The target was cofilin from the Fusarium fujikuroi species complex.

Target sequence: MSVCEDVSPDCPTVLAQLRDDKKFKYIIYKVVNGMLVTETTAVDGVWDDLKERLLSEHPRFPAFAIYDFGEDYQHKLALISWCPDTAPPRIKMAQKSNQTFLKRMLDSPSIDILASDEADLDEGPILEHLDKL

Starting nanobody, numbered sequentially along the chain: QVQLQESGGGLVQAGGSLRLSCAASGRTYIIARMGWFRQAPGTEREFVAAINWYLDRTYYADSVKGRFTISIDKAKNTVYLQMNSLKPEDTAVYYCAAALSMRPDAPYDYWGQGTQVTVSS

Modelled complex:
Amino acid sequence: MSVCEDVSPDCPTVLAQLRDDKKFKYIIYKVVNGMLVTETTAVDGVWDDLKERLLSEHPRFPAFAIYDFGEDYQHKLALISWCPDTAPPRIKMAQKSNQTFLKRMLDSPSIDILASDEADLDEGPILEHLDKL
Amino acid sequence: QVQLQESGGGLVQAGGSLRLSCAASGRTYIIARMGWFRQAPGTEREFVAAINWYLDRTYYADSVKGRFTISIDKAKNTVYLQMNSLKPEDTAVYYCAAALSMRPDAPYDYWGQGTQVTVSS
């Protein structure tokens, strides 16, 4: 519930597997008691699979996700900072601080997505943005 | 799982400078913090400097503040200690250490073998 003060070694491990080995299509992280931990890794899937998981599993609580858009987009990576509108202001502030930490761990994603509702996770606008990069 | 190798030690006159290097290998992506410690004969190992791998935070012992600078080259998985205005009291074996926790008070998990620095008057 607080600002991230530490990271589980598993988090950079699975990120390396996604980025370097192309082992995962996406990763979901969460902060538990001030520590970043890996919640989910997915070997395959599409954007809508990640979207549905965020909406169904985090309707009231934040999460972070890393998504690989695949070969057609030169394996550009998104950092998704999910923070539902119903979250308290303190949690929203912590999510913003934690995003900075995530961007440093990822060494700057190709695209940052700040999402608070379902429309923010619509794939079309995101792909249009990626096409302009 | 992480191996650390120091280099750059040697003999230098007081007032001089040395740059120590510590190369990390193995599962380096789990490292969250790197530090330097030193030990002179007959004394306990003491903290010198540390750097957070993910944040722009450095920490220094009072005895070296303003003279020593810790830095990192993430692409080479290497941390450096630039030691300026060296004094005979800086003579020691310098050890590199790596920690899996970002917390400054957490213990270091991996240690190098050390490199000797000798400062002559």

All structures and binding effects described here were predicted from computer models rather than measured.

The first candidate carried Y54W in the binder's CDR2, and its predicted binding was weaker. Y54 had rested against target V7, F101 and M105, a hydrophobic patch. With tryptophan, the complex could not be modelled reliably, so the contacts offered no explanation. The starting design remained the parent sequence.

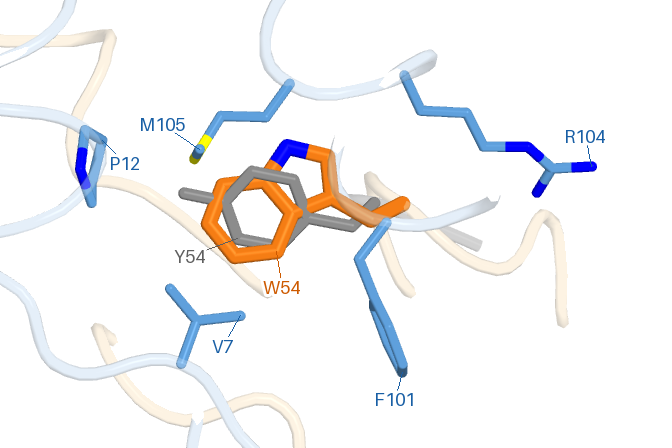
Y54W beside target V7, P12, F101, R104 and M105, with the old side chain in gray, the new one in orange and target residues in blue. The close-ups each come from a single predicted structure, whose polar contacts are dashed; a bond that most other predictions lack is treated as absent in the text.

R27G+Y54D was a much poorer predicted binder and was dropped. Binder R27, in CDR1, had hydrogen-bonded to target T13, and glycine has no side chain to do so. Aspartate at 54 replaced an aromatic ring with a charge beside the hydrophobic patch. Either change could have caused the uncertain binding pose.

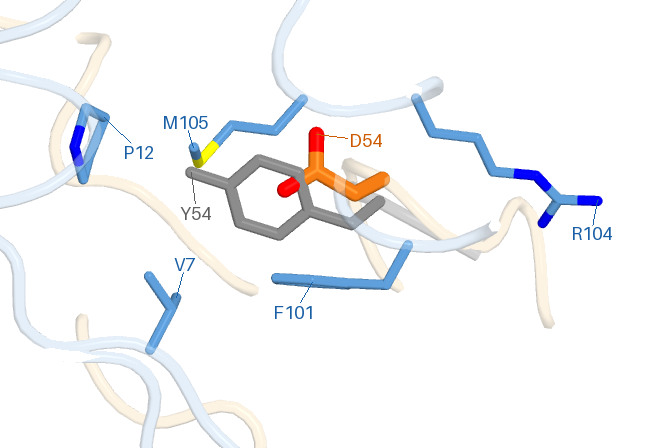
Y54D, laid onto the earlier design's pose, with target V7, P12, F101, R104 and M105.

N52V, in CDR2, raised predicted affinity and became the parent sequence. Neither asparagine nor valine touched the target consistently, so any benefit was probably indirect, perhaps through the shape of the loop. In the new model, the backbones of binder Y54 and L55 hydrogen-bonded to target R104.

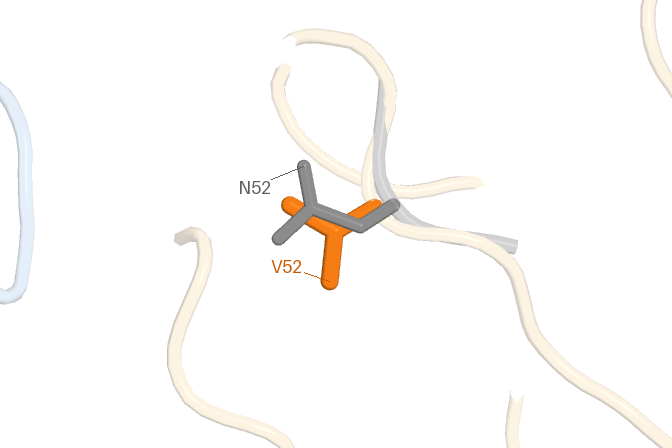
N52V, with no target residue close enough to be drawn.

Predicted binding was far weaker with L55Q+P104E, which was discarded. Binder L55 had lain against target F101, whose ring suits leucine better than a polar glutamine. Binder P104 had no stable contact, although proline may have stiffened CDR3. The model gave no dependable pose, and the two effects could not be separated.

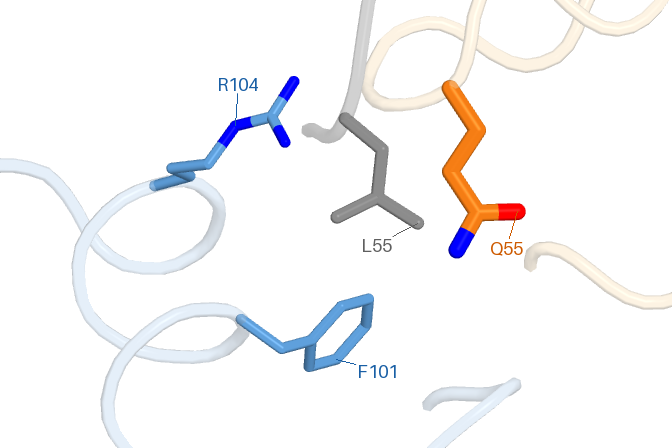
L55Q near target F101 and R104.

A32S+Y54L was predicted to diminish binding sharply, and the parent sequence stood. Binder A32, in CDR1, had only grazed target V7, while Y54 lay against target F101 and M105. The candidate's placement was uncertain. Leucine kept position 54 hydrophobic but may have lacked the breadth of a ring, though the polar serine could also have been responsible.

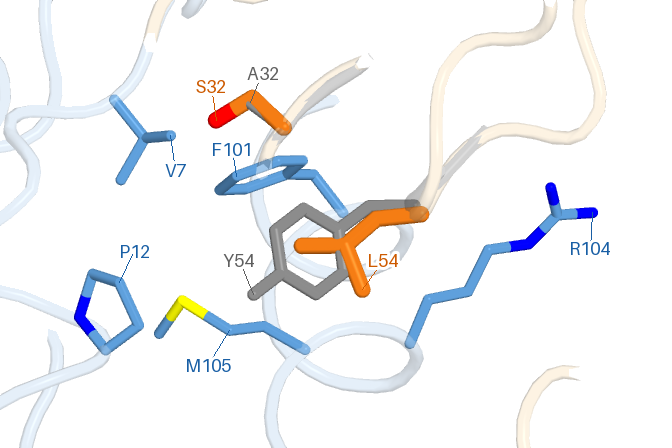
Y54L and A32S, laid onto the earlier design's pose, with target V7, P12, F101, R104 and M105.

With R103N in CDR3, predicted affinity was much lower, and the substitution was not kept. Binder R103 had formed a salt bridge with target E5 and leaned on target D6. Asparagine is shorter and neutral, and the absence of a convincing pose suggested that this parent sequence relied on charge pairing with the acidic loop.

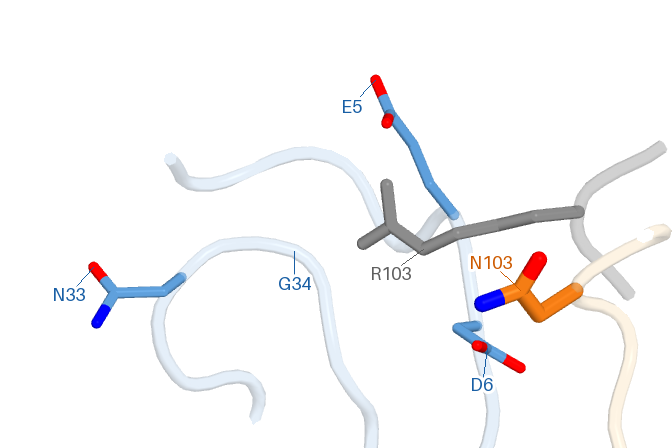
R103N near target E5, D6, N33 and G34.

Y54N made a far poorer predicted binder and was set aside. A small amide could hardly cover target F101 and M105 as tyrosine had, and no reliable pose emerged. As a lone substitution, it supported the inference that binder position 54 needed a large, largely nonpolar side chain.

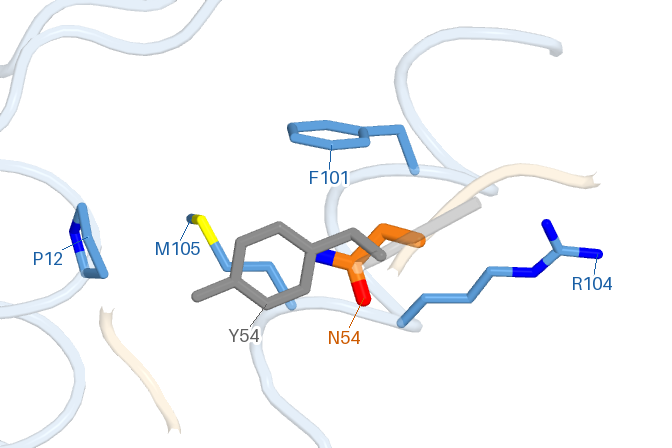
Y54N near target P12, F101, R104 and M105.

I30M+L55M was predicted to be harmful and was not carried forward. Binder I30, in CDR1, had brushed target P9, P12 and T13, whereas M30 brushed only P12. M55 still met target F101 but lacked the backbone hydrogen bond from L55 to target R104. Flexible methionines may have fitted less snugly than the branched residues, though neither was tested alone.

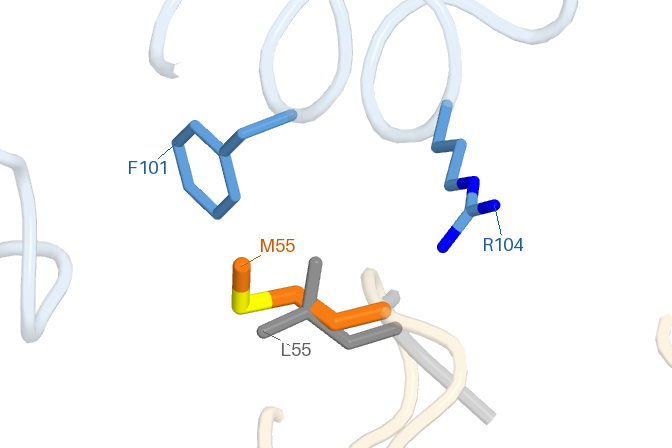
L55M near target F101 and R104.

Y29G, in CDR1, weakened predicted binding greatly and was rejected. The binder's tyrosine had lain on T13 and A16 of a target helix. Glycine removed that surface and probably loosened the loop, which could explain why the complex was no longer modelled with confidence.

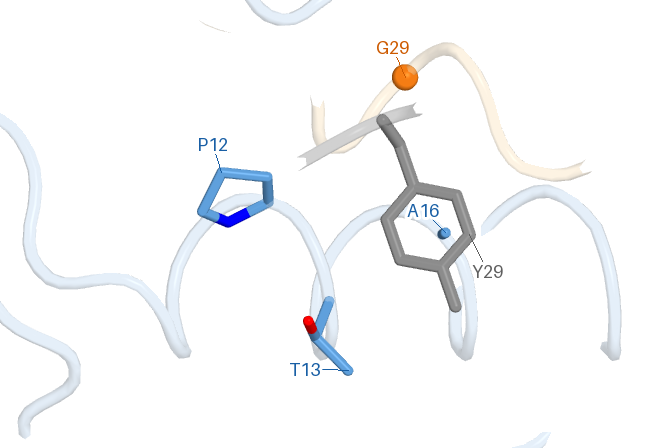
Y29G near target P12, T13 and A16.

Y54W was tried again, now alongside V52, and predicted binding was stronger. In the parent sequence, Y54 had contacted target F101 and M105. W54 kept these and also reached target V7 and P12, although the backbone hydrogen bond to target R104 was gone. The larger ring system appeared to cover the hydrophobic patch more fully. Since the same substitution had been unfavorable alongside N52, its value evidently depended on binder position 52. This candidate became the parent sequence.

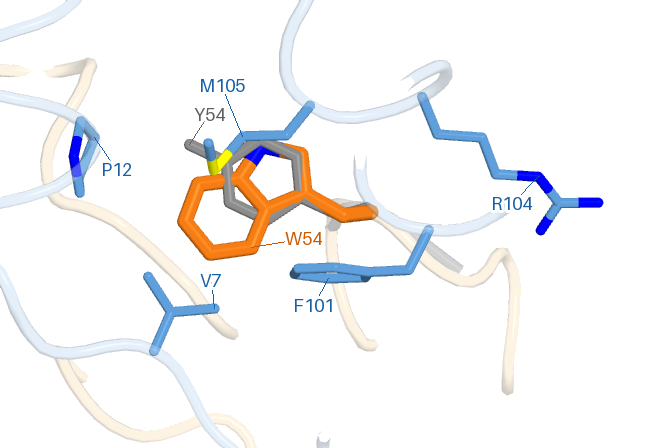
Y54W near target V7, P12, F101, R104 and M105.

S101Y, in CDR3, was predicted to boost binding and was adopted into the parent sequence. The binder's serine had hydrogen-bonded to target D6, whereas tyrosine spread across target D6, P9 and M35. Binder R103 also exchanged its salt bridge with target E5 for a backbone hydrogen bond to target D6. The added ring contact with proline and methionine plausibly outweighed the lost polar interactions.

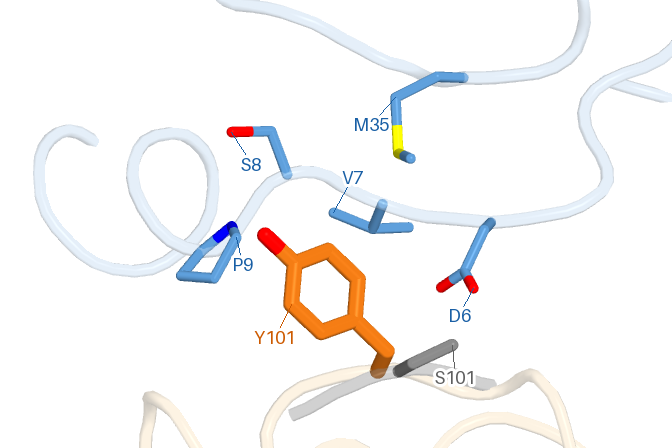
S101Y near target D6, V7, S8, P9 and M35.

L55K+Y101R gave much lower predicted affinity and was abandoned. Both substitutions put positive charges against nonpolar surfaces, target F101 for binder position 55 and target P9 and M35 for binder position 101. Arginine might have paired with target D6, but no trustworthy pose was found. Neither change could be blamed individually.

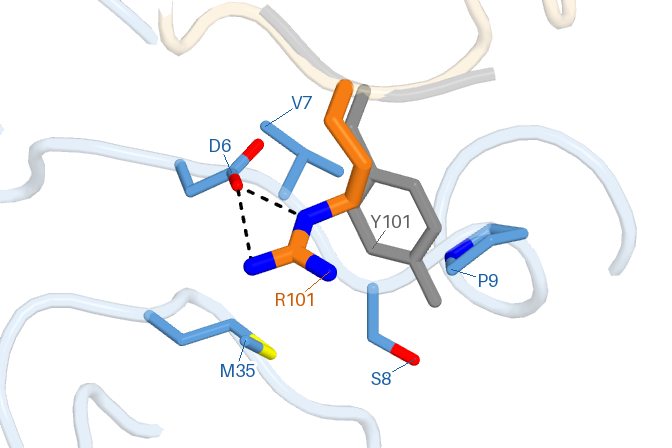
Y101R near target D6, V7, S8, P9 and M35.

I30V+R57S was a better predicted binder and became the parent sequence. Binder I30 had lightly touched target P12 and T13, and the smaller V30 skimmed target P9 as well. Binder position 57, in CDR2, made no lasting contact as arginine or serine. These small differences did not clearly explain the gain or assign it to either substitution.

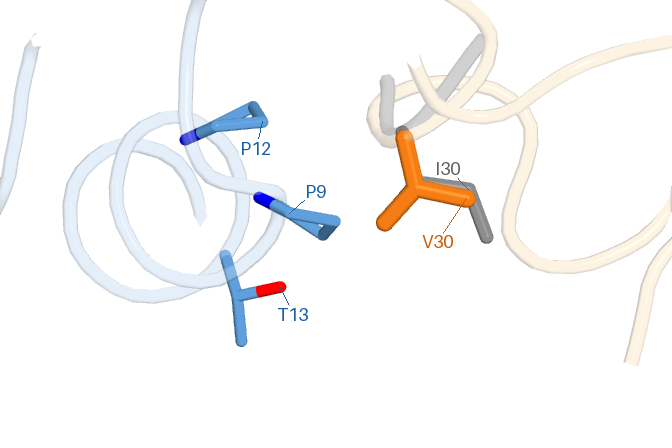
I30V near target P9, P12 and T13.

W53R, in CDR2, left predicted binding essentially unchanged, so the parent sequence was retained. Neither residue engaged the target steadily, which may be why so different a side chain was tolerated. Elsewhere, the hydrogen bond from binder R27 to target T13 disappeared without an evident net cost.

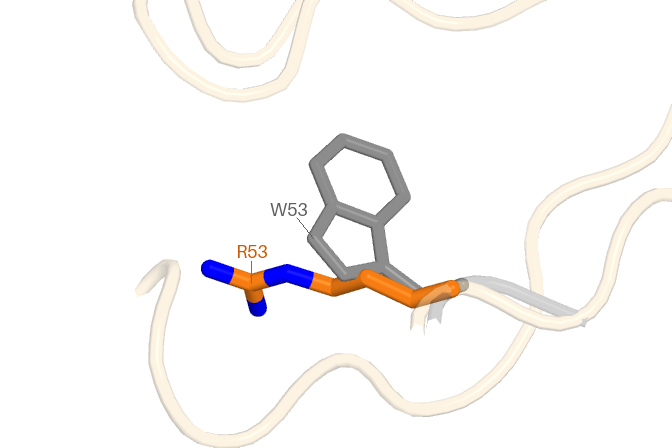
W53R, with no target residue close enough to be drawn.

R27V was predicted to be very harmful and was not kept. Valine could not replace the arginine's hydrogen bond to target T13 and made no consistent contact. Because the W53R candidate had lost that bond with little effect, the bond alone seemed an incomplete explanation. Arginine's charge or its influence on CDR1 may also have mattered.

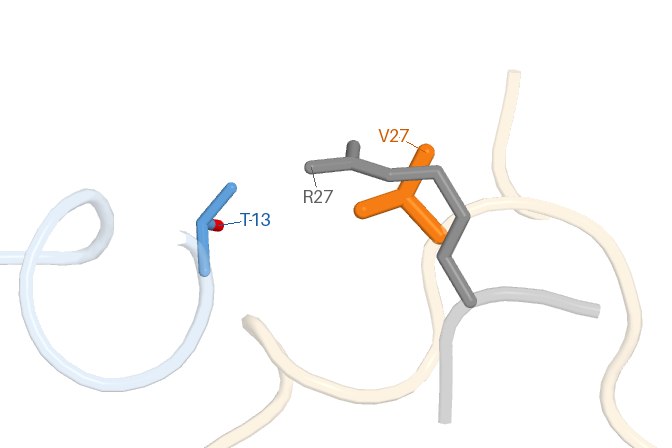
R27V near target T13.

The CDR3 pair R103N+D105S was predicted to be harmless but offered no gain, and the parent sequence stayed. Binder N103 made the same backbone hydrogen bond to target D6 as R103, and binder position 105 had no regular contact in either form. R103N had probably been costly earlier because arginine then formed a salt bridge with target E5, which this parent sequence lacked. Compensation by D105S could not be excluded.

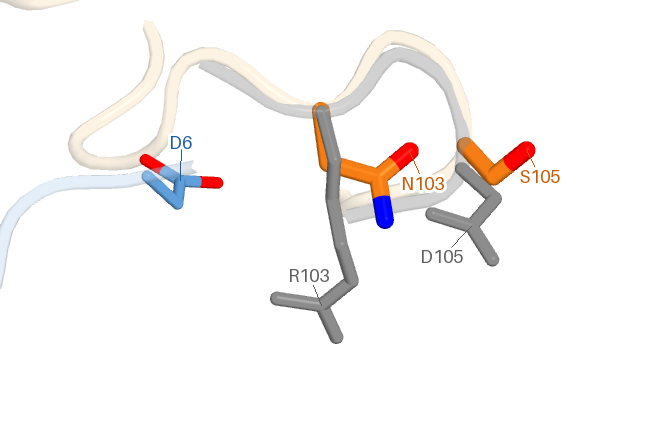
R103N and D105S, with target D6.

For L55D+M102H, predicted binding was far weaker, and the candidate was dropped. Binder L55 and M102 had both contacted target F101, and M102, in CDR3, also lay against target D6 and hydrogen-bonded to it through the backbone. A charged aspartate and a rigid, polar histidine probably suited the phenylalanine poorly, but the pose was unresolved and their shares of the loss were unknown.

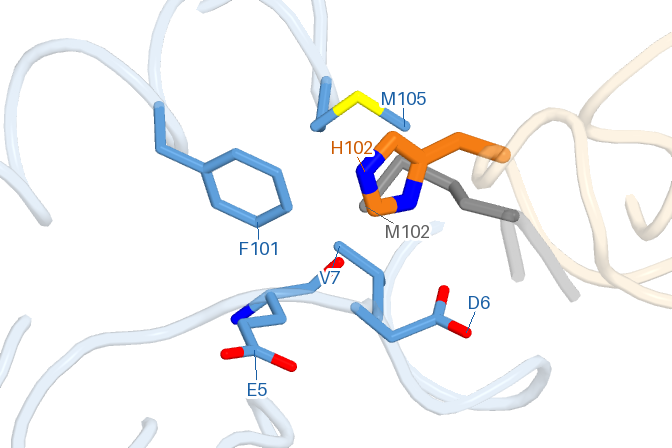
M102H near target E5, D6, V7, F101 and M105.

The best design carried I30V+N52V+Y54W+R57S+S101Y. It was a far better predicted binder than the starting nanobody, and its interface was modelled with confidence.

Final sequence: QVQLQESGGGLVQAGGSLRLSCAASGRTYVIARMGWFRQAPGTEREFVAAIVWWLDSTYYADSVKGRFTISIDKAKNTVYLQMNSLKPEDTAVYYCAAALYMRPDAPYDYWGQGTQVTVSS

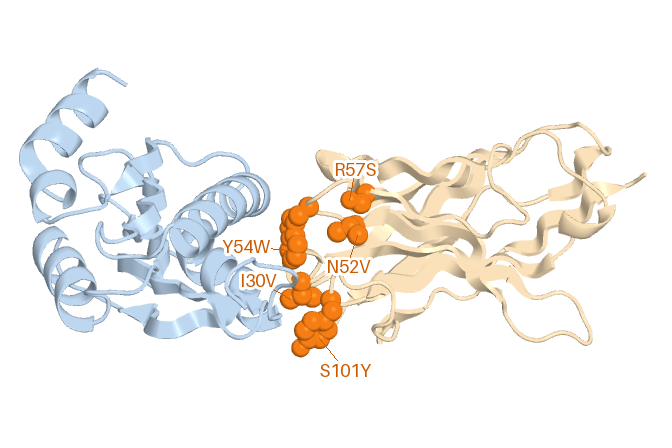
The final complex, with the target in pale blue, the binder in pale orange and side chains that differ from the start as orange spheres.

For this target, the predictions favored broad aromatic contact with two nonpolar surfaces. Binder W54 covered target V7, P12, F101 and M105, provided binder position 52 was valine, and binder Y101 covered target P9 and M35 beside D6. Hydrophobic side chains completed the interface, with binder L55 and M102 on target F101 and binder L100 on target P9. In CDR1, the predictions favored keeping Y29 against target T13 and A16, and R27 within hydrogen-bonding reach of target T13. Target D6 was held by backbone hydrogen bonds from binder M102 and R103, and the charge at 103 appeared dispensable in the later design.

The predictions argued against a small polar residue at binder position 54, glycine at 29 and valine at 27. Polar or charged replacements at binder positions 55 and 102, and arginine at 101, also looked best avoided, although those were tested only in pairs.